# Shaping a minibinder against a CheW-like domain

Our target was a CheW-like domain-containing protein from the gill symbiont of Solemya velum, and the sequence here may be just one domain of it. Its binding site combined nonpolar side chains on strands with neighbouring loops and the end of the chain.

Target sequence: MQLAAQENPLFQVEVESRREAFVGFSLCGTDYLAPLASVPEIIRIPENFVPVPGVKKWMAGLANVRGALLPLVDFQQFLCQQSVHLSSAARVLVIDHADLRTGLIVPMAHGLIYLDSMEQLTGEGESIRAEERDWKLLDMEWLVTNQDFRQAAT

Starting minibinder, 94 residues: SIRERLIVELIEKVLKLQRYARKFFYNIMAANLGVSAKEFVELMRKAGASEEDIKEALESVREANPELYEKFKKGETEAPWSDEQIKKVIKLFN

The two are predicted to dock like this:
């Protein structure tokens, strides 16, 4: 941002602030978007995560990420009952939304996706067309209030 | 007992976590330690928990899993965690 402020700070801020940034990821044969504000971090699968017995199938375990304990959720198992294969392409989306901090394991992440004029198509569950792909917007409020998602124990 | 000491140690670690992580652990401990709610409260007190902490723990289980909570109150939960598994979970806090 420092370089952008040298030329025309209002123009640069206005252009960038009009585009909403999302994190793109894939699972269950579908491409999803999550708001960037809800996903402050994308990391590789932590080597130190530990499975915890007596939990739901989609609770993959716990990890220590820079001194904080992070529950790891196999998000594909949660949404469509198909375990994520922990390949080198798999990622953890660190979610921070409504006082919920958890890691969602996904089989593939696509990085940042910018939407300029797609706001009128978001929030309905219909596809959003961007970067020659169809995306579904992940409803973060639905996720964090979902009773199955909130139950860790079996 | 050795198991009781391990549970107290685990609770001591859990009490230092942020609220969301504490609530997660209260639920999995209630499901897996094989102690009743009354016994768990006594172990929480041994671990230095305040009455507010204890209230949070019981409410966390009741809100997230009412069926588990009823078993927990009656002392009817199972104990699938071995002492070795409790030790592994404790190591996560290092």

All structures and outcomes were computed rather than measured, with each effect on binding estimated from the modelled interface.

At the start, the binder's second helix laid Tyr20, Phe24, Phe25, Ile28 and Asn32 across the site. Its sixth helix supplied Gln85, Leu92 and Phe93, and loops added Leu17 and Trp81. Let us compare each variant with the incumbent, the best design up to that point.

## 1. Positions 63 and 92

With aspartate in place of Glu63 and tyrosine in place of Leu92, predicted affinity was much lower. Glu63, in the fourth helix, had no stable partner on the target, whereas Leu92 had rested against target Val50 and Leu62. The variant could not be placed reliably on the target. Crowding by tyrosine was a plausible cause, but the replacements were not tested separately.

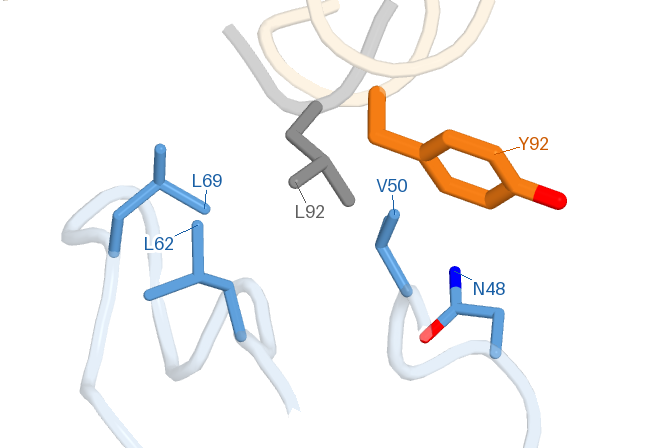
Tyrosine in place of Leu92, with the old side chain gray, the new one orange, and target Asn48, Val50, Leu62 and Leu69 blue. The close-ups each come from a single predicted structure, whose polar contacts are dashed; a bond that most other predictions lack is treated as absent in the text.

## 2. Position 93

Proline in place of Phe93, near the binder's end, left predicted affinity essentially unchanged. The ring had leaned on target Leu69, which proline only grazed, while binder Ile28 gained contact with target Ala153. A large ring seemed dispensable here. The starting design remained the incumbent.

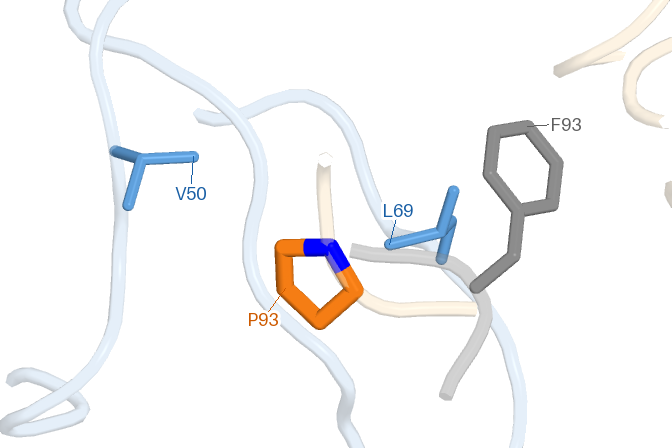
Proline in place of Phe93, with target Val50 and Leu69.

## 3. Position 80

Lysine in place of Pro80 gave higher predicted affinity, and this variant became the incumbent. The loop proline had made no lasting contact, but lysine brushed target Pro53, Gly54 and Thr154. Such light contacts explained little by themselves, though a longer reach or a freer backbone may have helped.

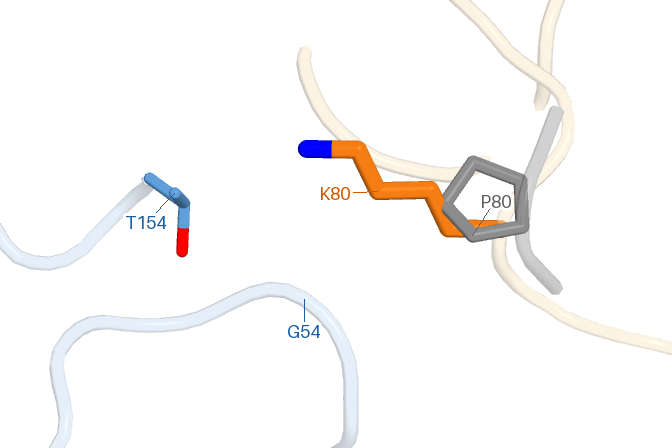
Lysine in place of Pro80, with target Gly54 and Thr154.

## 4. Positions 65 and 85

Threonine in place of Asn65, together with lysine in place of Gln85, made predicted affinity much lower. In the incumbent, the loop residue Asn65 had met target Gln151, and Gln85 had met target Pro53. The variant yielded no trustworthy model of the complex, so either replacement, or both, could have been responsible.

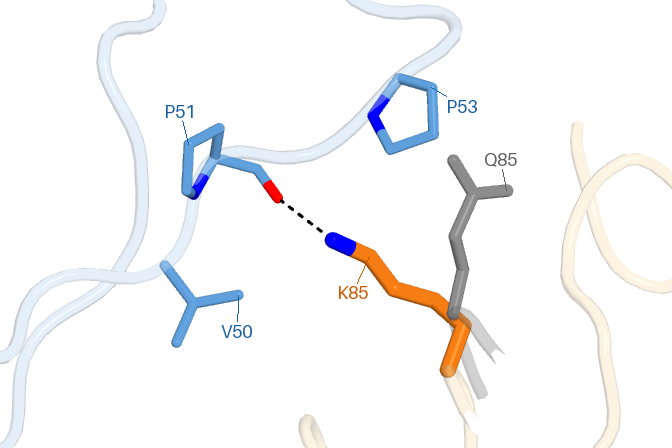
Lysine in place of Gln85, with target Val50, Pro51 and Pro53.

## 5. Position 31

With leucine in place of Ala31, in the second helix, predicted affinity was lower. Alanine had just reached target Ala153, while leucine pressed against both it and Gly54. Other contacts appeared too, but binder Asn32 lost its packing against target Gly54, and binder Gln85 against target Pro53. The added bulk may have unsettled the fit around that loop.

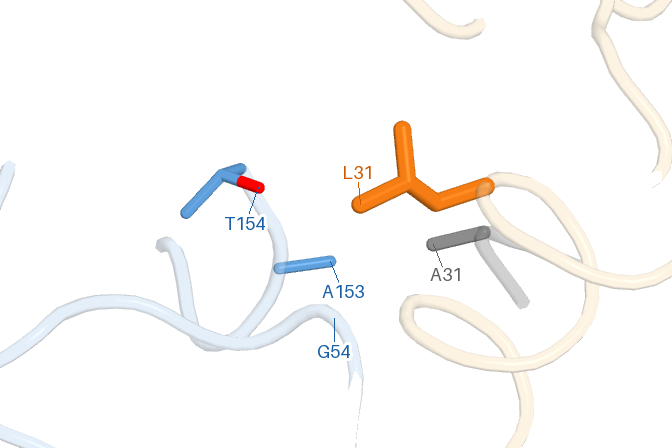
Leucine in place of Ala31, with target Gly54, Ala153 and Thr154.

## 6. Position 80

Tyrosine in place of Lys80 lowered predicted affinity, so lysine stayed. The ring settled against target Gly54, where lysine had lightly touched Pro53, Gly54 and Thr154. Taken with the proline comparison, this suggested that a flexible, charged side chain suited this edge better than a ring.

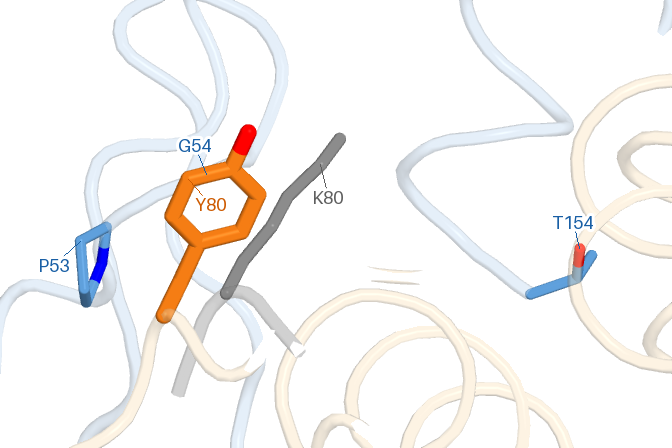
Tyrosine in place of Lys80, with target Pro53, Gly54 and Thr154.

## 7. Position 32

The variant with lysine in place of Asn32 had lower predicted affinity. Both side chains lay against target Gly54, and lysine also formed a hydrogen bond to its backbone. Elsewhere, binder Tyr20 gained target Thr102, but binder Gln85 lost its packing against target Pro53. The hydrogen bond perhaps did not repay the cost of accommodating a longer side chain.

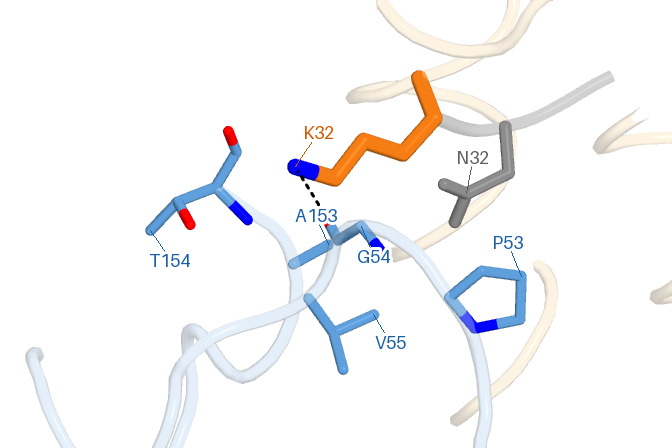
Lysine in place of Asn32, with target Pro53, Gly54, Val55, Ala153 and Thr154.

## 8. Positions 92 and 93

Arginine in place of Leu92 and methionine in place of Phe93 sent predicted affinity much lower. Leu92 had covered target Val50 and Leu62, with a backbone hydrogen bond to target Asn64, and Phe93 had covered target Leu69. No dependable binding arrangement emerged for the variant. Putting a charge on that nonpolar patch was a likely problem, though this pair alone could not establish it.

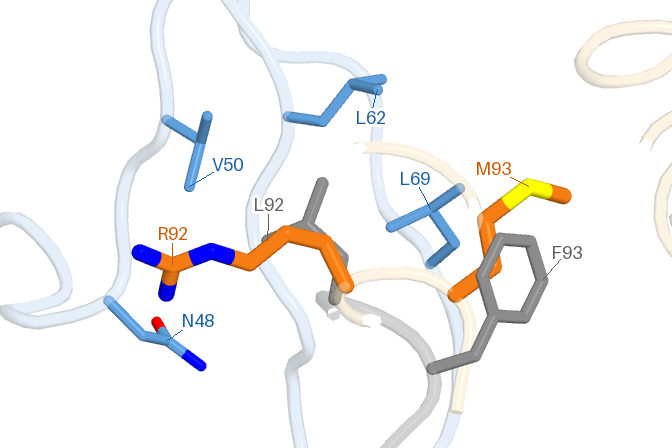
Arginine in place of Leu92 and methionine in place of Phe93, with target Asn48, Val50, Leu62 and Leu69.

## 9. Positions 20 and 92

With asparagine in place of Tyr20 and glutamate in place of Leu92, predicted affinity came out lower. Asparagine kept tyrosine's contacts with target Asp99, Leu100 and Arg101, adding hydrogen bonds to Asp96 and, backbone to backbone, Arg101. Glutamate kept only target Val50, and binder Phe24 lost target Met59 and Leu62. The lost nonpolar packing may have outweighed the polar gains, although neither replacement was isolated.

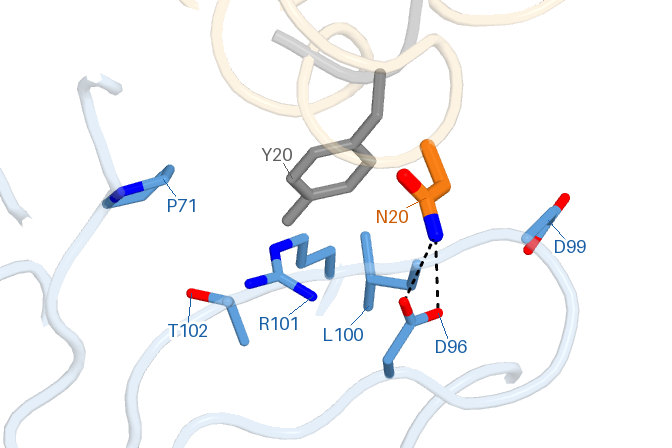
Asparagine in place of Tyr20, with target Pro71, Asp96, Asp99, Leu100, Arg101 and Thr102.

## 10. Position 92

Phenylalanine in place of Leu92, on its own, gave lower predicted affinity. Notice that the ring touched more of the target, spreading from Val50 and Leu62 to Phe49, Ala63, Asn64 and Leu69. Yet the backbone hydrogen bond to Asn64 disappeared. Leucine's smaller, branched shape probably let the helix sit more comfortably.

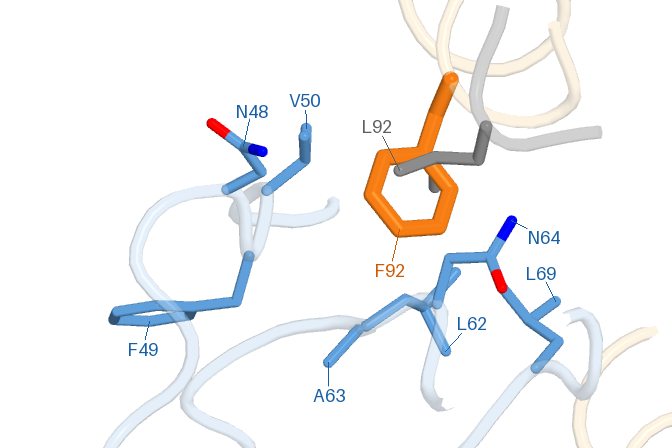
Phenylalanine in place of Leu92, with target Phe49, Val50, Leu62, Ala63, Asn64 and Leu69.

## 11. Positions 28 and 81

Pairing valine in place of Ile28 with methionine in place of Trp81 lowered predicted affinity. Position 28 skimmed target Val52 and Val55 either way. Tryptophan had covered target Val52 and Pro53 and hydrogen-bonded to the Pro53 backbone, while methionine retained only the packing against Pro53. The contacts thus pointed toward position 81, without proving it responsible.

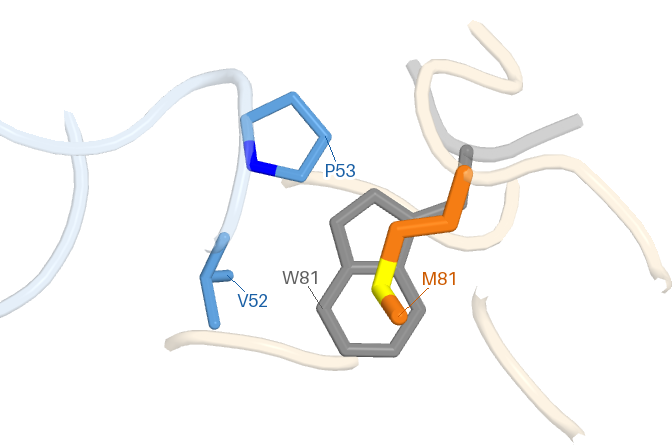
Methionine in place of Trp81, with target Val52 and Pro53.

## 12. Position 81

When the only replacement was valine in place of Trp81, predicted affinity was lower. Valine reached target Pro53 but lost Val52 and the hydrogen bond. Binder Asn32 picked up a bond to the Pro53 backbone, while binder Gln85 lost its packing there. Tryptophan's advantage presumably lay in offering both a broad ring and a hydrogen-bond donor.

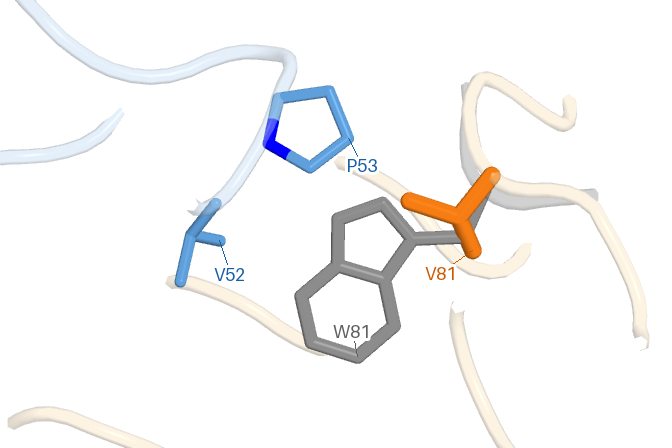
Valine in place of Trp81, with target Val52 and Pro53.

## 13. Position 25

With methionine in place of Phe25, in the second helix, predicted affinity was much higher. Both residues lay against target Leu62 and Leu69, so their partners alone did not explain the difference. Elsewhere, binder Gln85 gained a hydrogen bond to the backbone of target Pro51, and binder Leu92 reached target Ala63. Flexible methionine may have let the sixth helix settle more snugly. Met25 joined Lys80 in the incumbent.

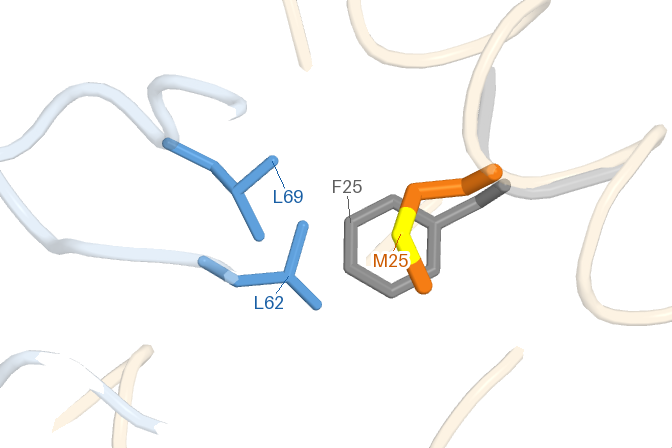
Methionine in place of Phe25, with target Leu62 and Leu69.

## 14. Position 17

Tryptophan in place of Leu17, in a loop, produced much lower predicted affinity. Leucine had contacted target Leu69, and tryptophan extended onto Gly67 and Ala68 as well. However, binder Met25 lost target Leu62, and binder Ile28 lost target Val55. The large ring may have levered the second helix out of position.

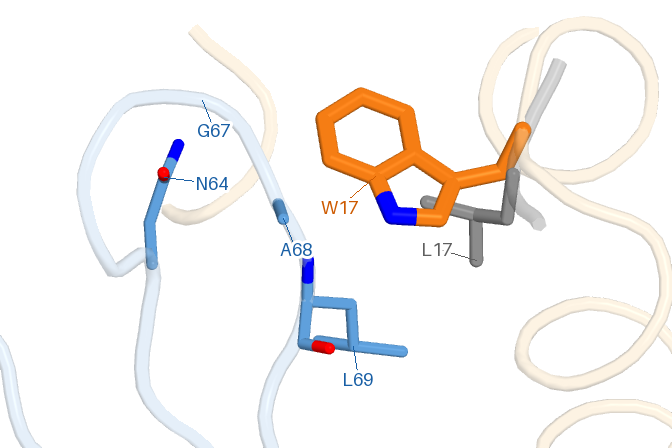
Tryptophan in place of Leu17, with target Asn64, Gly67, Ala68 and Leu69.

## 15. Position 85

Serine in place of Gln85 left predicted affinity lower than the incumbent's. Glutamine had lain along target Val52 and Pro53 while hydrogen-bonding to the Pro51 backbone. Serine made only glancing contact with Pro53. Although polar too, it was apparently too short to span the gap.

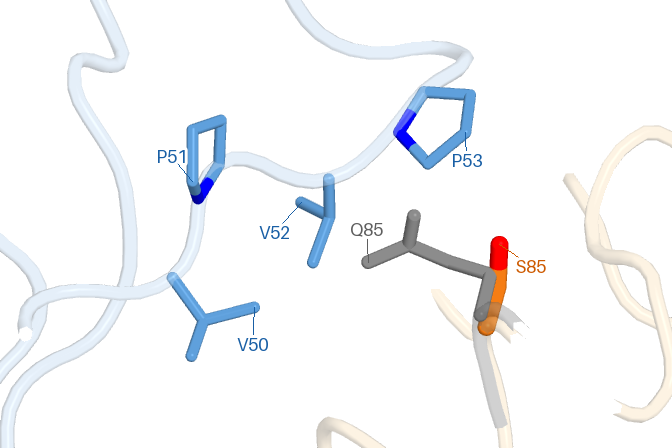
Serine in place of Gln85, with target Val50, Pro51, Val52 and Pro53.

## 16. Positions 68 and 93

Serine in place of Leu68 and methionine in place of Phe93 together gave higher predicted affinity, and both entered the incumbent. Position 68, in the fifth helix, gave up a faint contact with target Ala153. Methionine kept phenylalanine's contact with target Leu69, which binder Leu92 now reached too. A pliable neighbour may have made room for Leu92, but neither replacement could be credited alone.

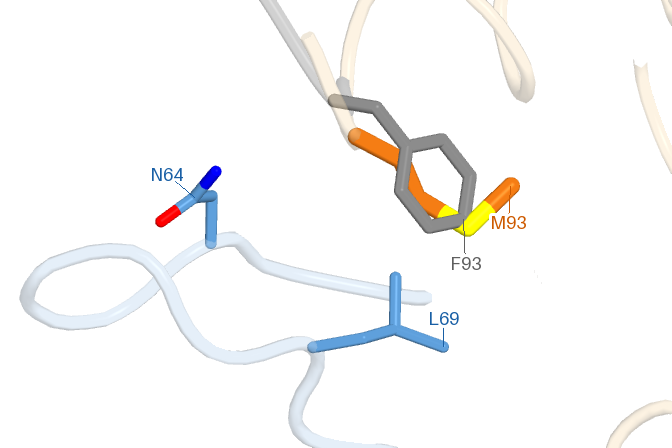
Methionine in place of Phe93, with target Asn64 and Leu69.

## What this target wanted from a binder

The best design overall carried Met25, Ser68, Lys80 and Met93. Its interface was modelled with confidence, and its predicted affinity was much higher than the starting design's.

Final sequence: SIRERLIVELIEKVLKLQRYARKFMYNIMAANLGVSAKEFVELMRKAGASEEDIKEALESVREANPESYEKFKKGETEAKWSDEQIKKVIKLMN

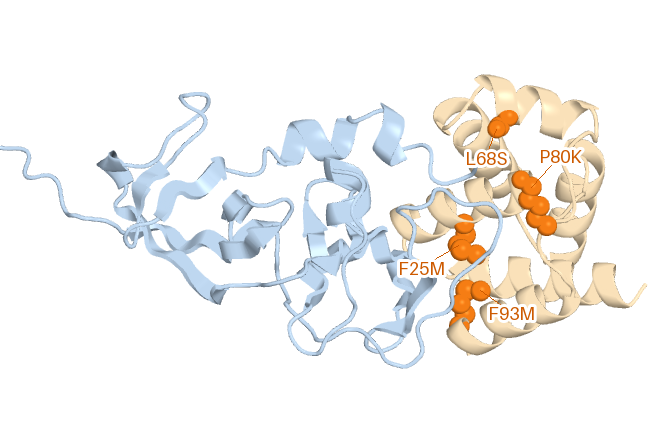
The whole final complex, with the target pale blue, the binder pale orange, and side chains that differ from the start as orange spheres.

So what should we take away? Over target Val50, Leu62 and Leu69, the predictions favored nonpolar side chains of moderate size: leucine at binder positions 17 and 92, and methionine at 25, supported by Val89. Position 93 was more tolerant. Alongside these, binder Phe24 covered target Met59, Leu62, Pro71 and Ala152, binder Tyr20 met the target loop from Asp99 to Arg101, and binder Ile28 bridged target Val55 and Ala153, though none was varied alone.

Along the target loop from Pro51 to Gly54, the predictions favored side chains that combined close packing with hydrogen bonds to the backbone: binder Trp81, Gln85 and Asn32. Flexible lysine did best at neighbouring position 80.

The predictions argued against extra bulk at binder positions 17, 31, 32 and 92, against smaller side chains at 81 and 85, and, from paired replacements only, against charge at 92. Above all, they favored preserving the fit across both the nonpolar patch and the loop over collecting extra contacts at any one position.